Side-chain replacements in a minibinder against a cupin domain-containing protein

The target is a cupin domain-containing protein from a Chloroflexota bacterium.

Target sequence: MVIKRGQHMSGERRPPQGNFTGEAEQRPLHEQPDAVGVRVSFVRFQPGARTHWHSHSGGQVLHVVEGDGLTQSEGGQIEQLAAGDTAVTVPGIRHWHGAASSGPMAHLAVTIGDLSWFDDALPEVP

Starting binder sequence: HSLSKSEEGAKILKDAFKGFSEEQRENFYKSFEKLLNELEDEEDKKLLYQSPAIAALMEAIKKSDSDDEKMKKLGKEYLERRKKYQ

Predicted structure:
Amino acid sequence: MVIKRGQHMSGERRPPQGNFTGEAEQRPLHEQPDAVGVRVSFVRFQPGARTHWHSHSGGQVLHVVEGDGLTQSEGGQIEQLAAGDTAVTVPGIRHWHGAASSGPMAHLAVTIGDLSWFDDALPEVP
Amino acid sequence: HSLSKSEEGAKILKDAFKGFSEEQRENFYKSFEKLLNELEDEEDKKLLYQSPAIAALMEAIKKSDSDDEKMKKLGKEYLERRKKYQ
């Protein structure tokens, strides 16, 4: 499934609905936050697509299998992820991730615990 | 890197898996099995099955001294399908 963001109505697109900016596809298709749950997903981001700020109560492991990604934990620097890289997100810490504007990115995710989304603006990226 | 990316990623994935409770391992099994069954794009499948880090995790799961026959079966199935993409 491709997750589409809203479009601007007068030269400005509607704010994105859902958990991503831009186009991304996630498998499996389900939406089960669970306090002790572990979910494995495969996510493909189109160029420039990113998650909104969010946290996982049990943390998350991201393993990039294609492309170049970006990620940032709250209070930290934007980090680049290349194919083959694996990143660990600290339990409870807000973060975002996605594809660089130059190309798509795909990753496996192992996600633990409850998911919380935040409406803070994503930083601009080059 | 002092270690290959696949060795580093495999260690991270194995460490996460080792930290799971019995319930979390069942969650992992069900979710990963569902992923394998729902992933339809051939390029996505290729990327999933060619990853050395994921393969190393599945080898460890297959070889574990666990009583969890479903997990061992999952590891074997992944590794068998991986042969098509090597």

All structures and binding outcomes described here are computed predictions rather than measurements.

The first mutant is p.Leu13Tyr/p.Ala16Val/p.Phe32Met. In binder helix 1, Leu13 grazes target Val61 and Val110, and Ala16 grazes Val61; in helix 2, Phe32 rests on target Val40. The predicted effect on binding is strongly detrimental. The mutant cannot be placed reliably on the target. Larger side chains may crowd helix 1, but no single replacement can be blamed.

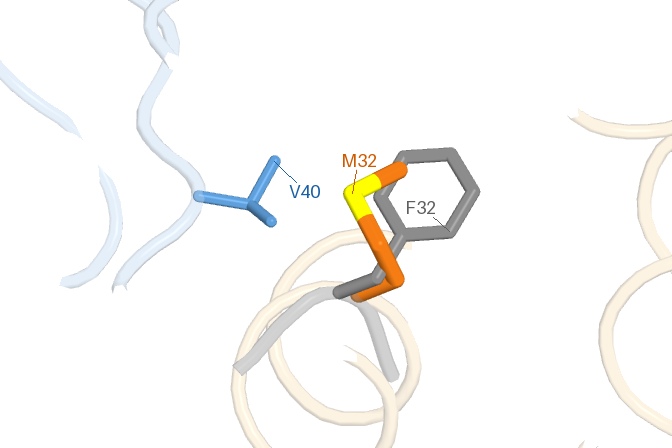
Binder p.Phe32Met beside target Val40, overlaid on the earlier pose, with the old side chain gray, the new one orange and target residues blue. Each close-up shows one of several predicted models, with close polar atoms joined by dashes; a bond that most other predictions lack is treated as absent in the text.

In p.Phe20Tyr/p.Ser31Lys/p.Ser51Val, the binder's loop residue Phe20 starts out against target Val38 and Ile112. Ser31, in helix 2, touches target Arg39 and Val40 and hydrogen-bonds to the Val40 backbone, while Ser51, in another loop, hydrogen-bonds to target His63. Modelled binding goes down sharply, and no dependable pose emerges. The loss of both serine hydroxyls is a plausible cause, although the replacements cannot be separated.

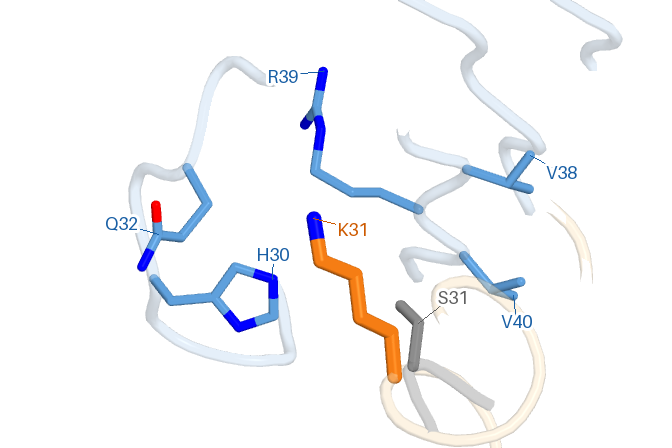
Binder p.Ser31Lys overlaid on the earlier pose, near target Val38, Arg39 and Val40.

The mutant p.Ile54Pro alters a helix 4 residue that lies against target His63 and Leu108. Versus the working design, still the starting sequence, it is predicted to be a much weaker binder. Pro54 touches only His63, the binder shifts, and its Lys5 loses a salt bridge to target Asp85. Proline has less reach than isoleucine and may also distort the helix.

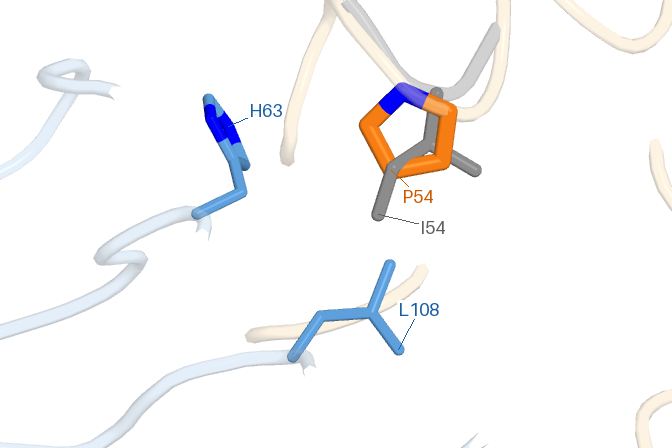
Binder p.Ile54Pro with target His63 and Leu108.

With p.Leu13Ala, the binder's light contact with target Val61 and Val110 is changed on its own. We would expect far weaker binding than the working design's. The pose is unresolved, which so marginal a contact hardly explains. Leucine may instead support the binder's own fold, a role that neither alanine nor the earlier tyrosine need fill.

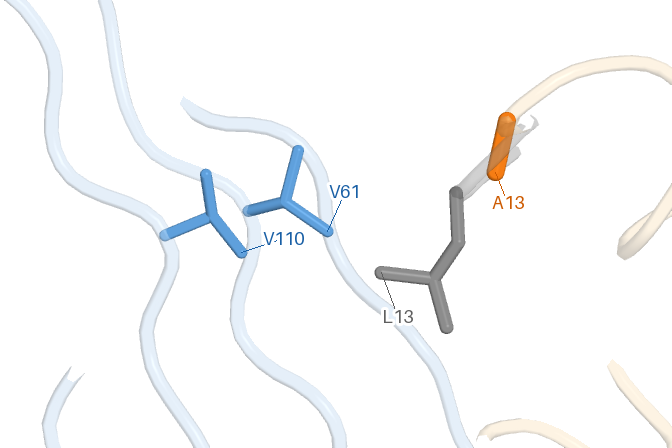
Binder p.Leu13Ala overlaid on the earlier pose, with target Val61 and Val110.

The replacement p.Asn27Asp affects a helix 2 residue that touches target Gly37 and Val38 and hydrogen-bonds to the Val38 backbone. Predicted affinity falls steeply, with no trustworthy binding mode. Aspartate has nearly the shape of asparagine, but it is charged and lacks the amide hydrogen-bond donor, so it probably cannot pair with the target strand in the same way.

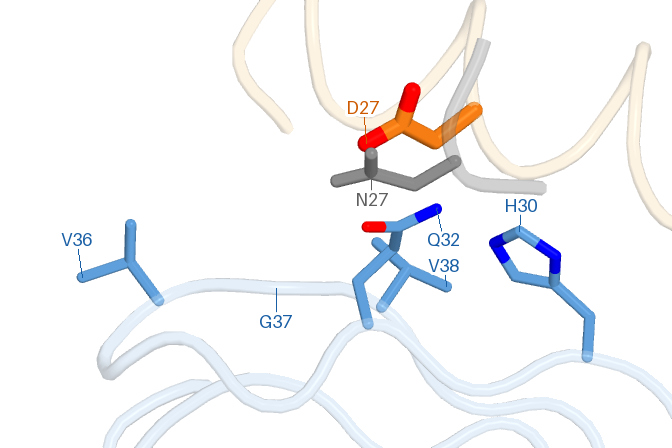
Binder p.Asn27Asp near target Val36, Gly37 and Val38.

In p.Gln24Phe, an aromatic ring replaces a helix 2 glutamine lying on target Val38. The computed effect on binding is highly unfavorable, and the complex is left uncertain. Although valine is a hydrophobic partner, a rigid ring may not fit where the flexible glutamine does.

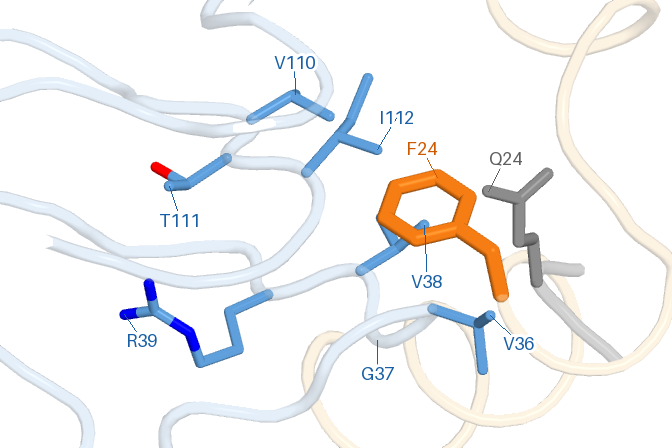
Binder p.Gln24Phe overlaid on the earlier pose, near target Val38, Val110 and Ile112.

The mutant p.Leu48Phe enlarges a helix 3 residue that contacts target Phe42. Here, modelled binding goes up. Phe48 keeps that contact and also reaches target Leu108, although binder Leu35 no longer touches Phe42. The ring probably covers this hydrophobic part of the target's strands more fully than leucine does. This mutant becomes the working design.

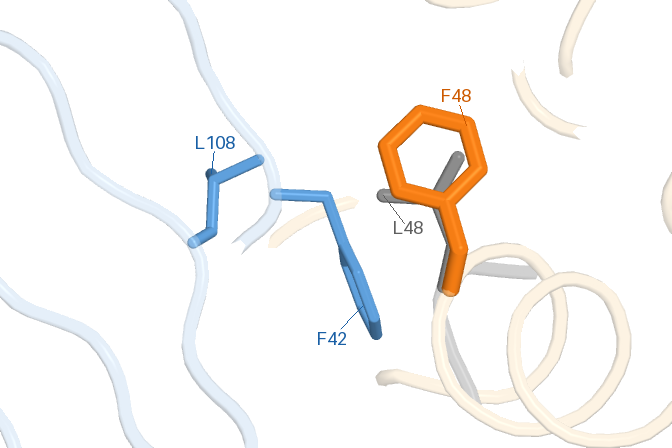
Binder p.Leu48Phe with target Phe42 and Leu108.

Next, p.Ala16Phe changes a helix 1 alanine that has no persistent target contact in this background. Relative to the working design, the mutant is predicted to bind much more weakly. Phe16 reaches target Val61, Val110 and Ile112, but the pose moves, and binder Phe32, Lys34 and Leu35 lose their respective contacts with target Val40, Pro28 and Arg27. The added bulk appears to win local contact at the expense of helix 2.

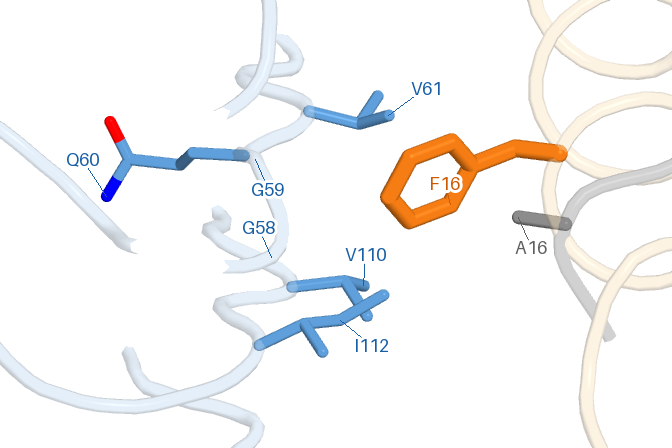
Binder p.Ala16Phe with target Val61, Val110 and Ile112.

The replacement p.Ser31Ala removes the binder hydroxyl that bonds to the target Val40 backbone, from a residue that also touches Arg39. Binding is expected to be far weaker than for the working design. Ala31 lies against target His30 and Val40 without the hydrogen bond. Binder Phe28 and Leu35 gain contacts with target Val110 and Leu29, and binder Asp44 forms a salt bridge with target Arg27, but the Phe32, Lys34 and Leu35 contacts lost in the preceding mutant disappear again. The serine probably holds helix 2 in register along the strand.

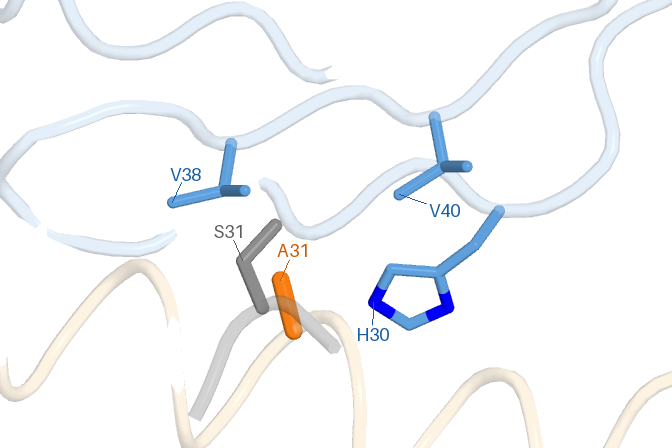
Binder p.Ser31Ala with target His30, Val38 and Val40, the old binder overlaid on the new pose.

In p.Leu39Met, the altered residue sits in the loop after helix 2, against target Arg27 and Phe42. Predicted affinity drops substantially. Met39 retains only Phe42. Binder Asp41 gains a salt bridge to target Arg44, but binder Leu35 and Glu38 leave target Pro28, and Glu38 loses its hydrogen bond to the target Leu29 backbone. Leucine's branched shape may be what seats this end of the helix.

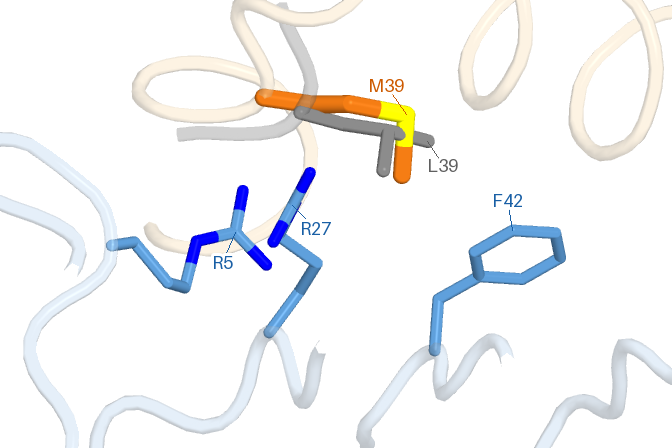
Binder p.Leu39Met with target Arg27 and Phe42.

The mutant p.Lys34Ala/p.Leu35Arg/p.Leu47Asn spans binder helices 2 and 3. Lys34 touches target Pro28, Leu35 touches Arg27, Pro28 and Ser41, and Leu47 touches Val65 and Glu66. The modelled effect on binding is severely detrimental, and no credible pose is found. Both leucines give way to polar residues, and the new arginine could be repelled by target Arg27, but the individual contributions are unknown.

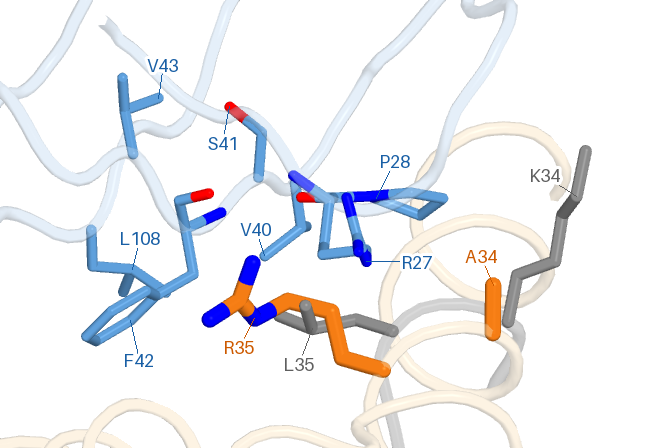
Binder p.Lys34Ala/p.Leu35Arg overlaid on the earlier pose, near target Arg27, Pro28, Ser41 and Phe42.

With p.Ser31Asp, a carboxylate replaces the binder hydroxyl beside target Arg39 and the Val40 backbone. Computed binding goes down markedly, and the binder has no reliable placement. Together with the alanine and lysine mutants, this suggests that the site needs a small, neutral side chain capable of hydrogen bonding.

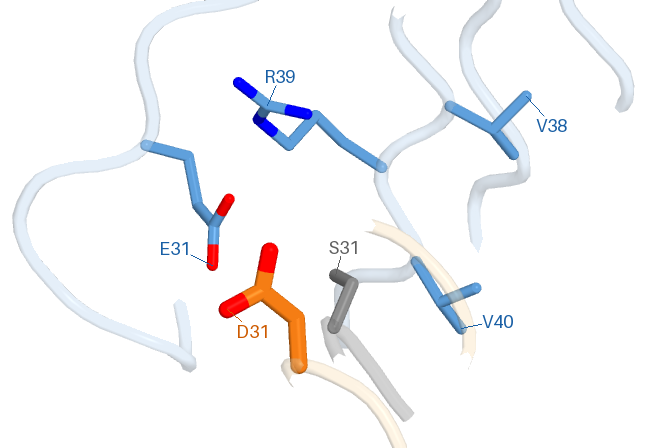
Binder p.Ser31Asp overlaid on the earlier pose, near target Glu31, Arg39 and Val40.

The replacement p.Phe28Trp enlarges a helix 2 ring that rests on target Val38 and Val40. Compared with the working design, this is probably a far weaker binder. Trp28 touches the same valines, while binder Ser51 loses its hydrogen bond to target His63. The larger ring may disturb the packing between helices, though the contacts do not fully account for the decline.

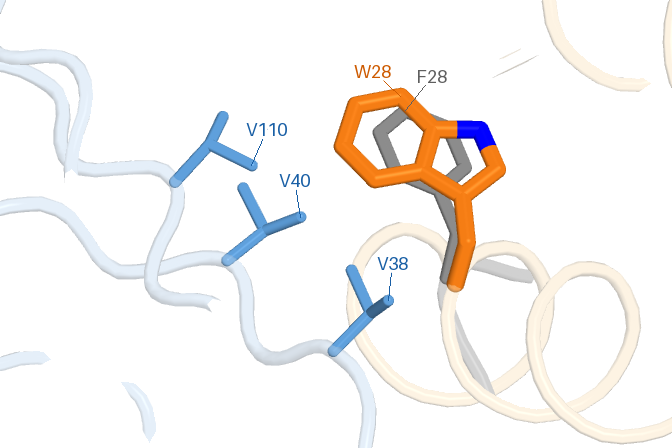
Binder p.Phe28Trp with target Val38, Val40 and Val110.

In p.Phe32Met/p.Glu43His/p.Ser51Asp, binder Phe32 initially contacts target Val40, Glu43 in helix 3 lies near the like-charged target Glu66, and Ser51 hydrogen-bonds to target His63. We would expect stronger binding than the working design's. Met32 stays on Val40, His43 touches and hydrogen-bonds to Glu66, and Asp51 keeps the bond to His63 while fitting against His63 and Val65. Binder Asn27 also regains its bond to the target Val38 backbone, and binder Leu35 returns to target Phe42. Relief of charge repulsion and a closer fit at His63 are plausible reasons, but neither is isolated. Methionine at position 32 is evidently compatible with this background, despite its presence in the first mutant. All three replacements enter the working design.

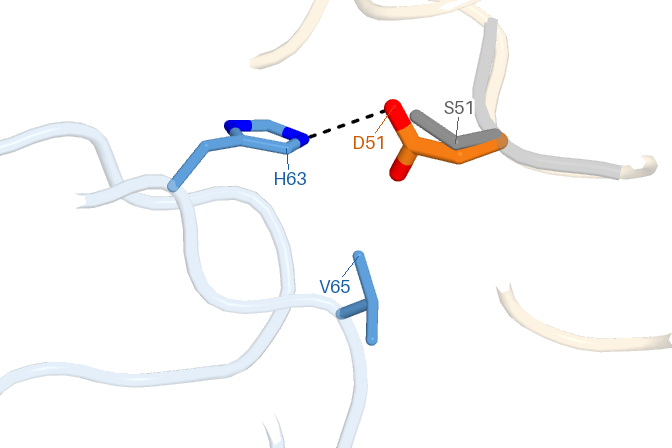
Binder p.Ser51Asp with target His63 and Val65, the old binder overlaid on the new pose.

The mutant p.Leu39Gln makes a binder loop residue polar where it now touches target Phe42. Predicted affinity decreases greatly, and the pose cannot be established. Glutamine, like methionine, lacks leucine's compact branched shape, and its amide is probably a poor partner for the aromatic surface.

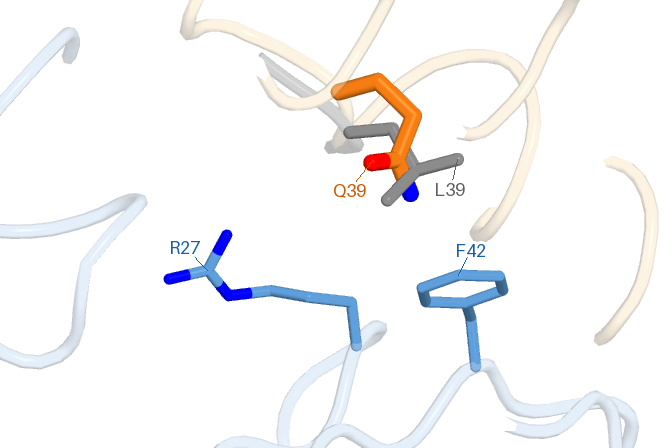
Binder p.Leu39Gln overlaid on the earlier pose, with target Arg27 and Phe42.

In p.Ala16Phe/p.Ser31Ala/p.Gln50Arg, binder Ala16 begins in slight contact with target Val61, Ser31 touches target Arg39 and bonds to the Val40 backbone, and Gln50 in helix 3 has no lasting target contact. The predicted effect on binding is detrimental. Phe16 reaches target Gln60, Val61, Val110 and Ile112, Ala31 touches Arg39 and Val40 without the hydrogen bond, and Arg50 finds no steady partner. Binder Ile54 gains contact with target His63, but binder Ile12 leaves target Val61 and Val88, and binder Asn27 loses its backbone bond. Crowding at position 16 and the missing hydroxyl probably contribute, as each replacement was unfavorable alone. The contacts do not explain why the decline is milder here.

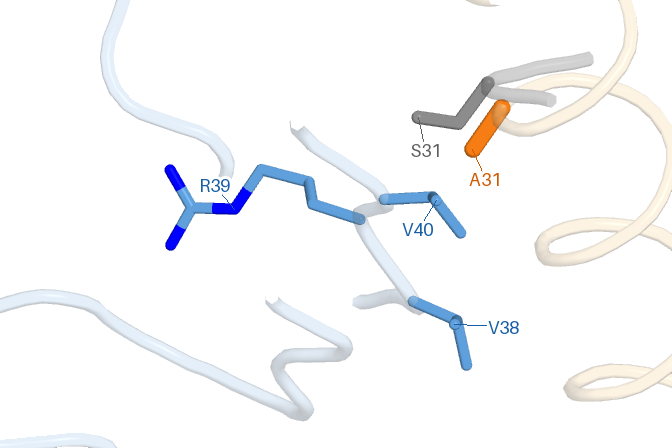
Binder p.Ser31Ala with target Val38, Arg39 and Val40.

The best design overall is therefore p.Phe32Met/p.Glu43His/p.Leu48Phe/p.Ser51Asp. Its interface is modelled with confidence, and it is predicted to bind far better than the starting design.

Final binder sequence: HSLSKSEEGAKILKDAFKGFSEEQRENFYKSMEKLLNELEDEHDKKLFYQDPAIAALMEAIKKSDSDDEKMKKLGKEYLERRKKYQ

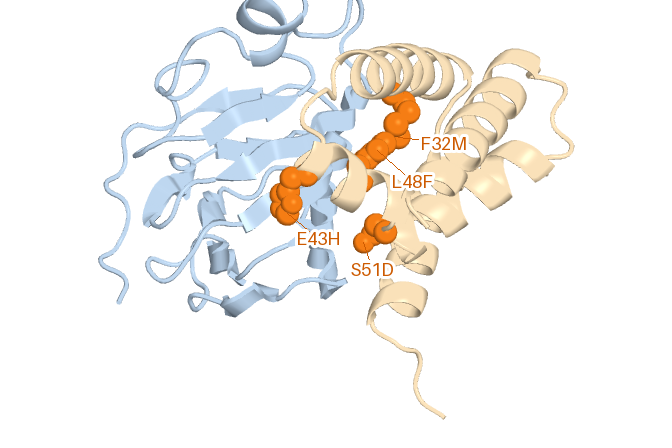
The final complex, with the target pale blue, the binder pale orange and side chains that differ from the start as orange spheres.

The predictions favor a binder that covers the target's hydrophobic strands with closely fitted side chains. Binder Ile12 lies on target Val61, Thr86 and Val88, Phe20 on Val38 and Ile112, Phe28 on Val38 and Val40, and Met32 on Val40. Around target Phe42 and Leu108, the favored binder residues are leucine at 35 and 39, isoleucine at 54 and phenylalanine at 48, the only replacement shown to help on its own. Small, neutral polar residues, Asn27 and Ser31, suit the backbone of target Val38 and Val40. The best design also pairs binder His43 with target Glu66 and Asp51 with His63, and retains salt bridges from binder Lys5, Lys34 and Asp44 to target Asp85, Glu31 and Arg44, respectively.

The predictions disfavor larger rings at binder positions 16, 24 and 28, negative charge at 27 or 31, loss of the Ser31 hydroxyl, truncation of Leu13, unbranched side chains at 39 and proline at 54. Added contact appears useful only when the rest of the interface, especially helix 2, stays seated.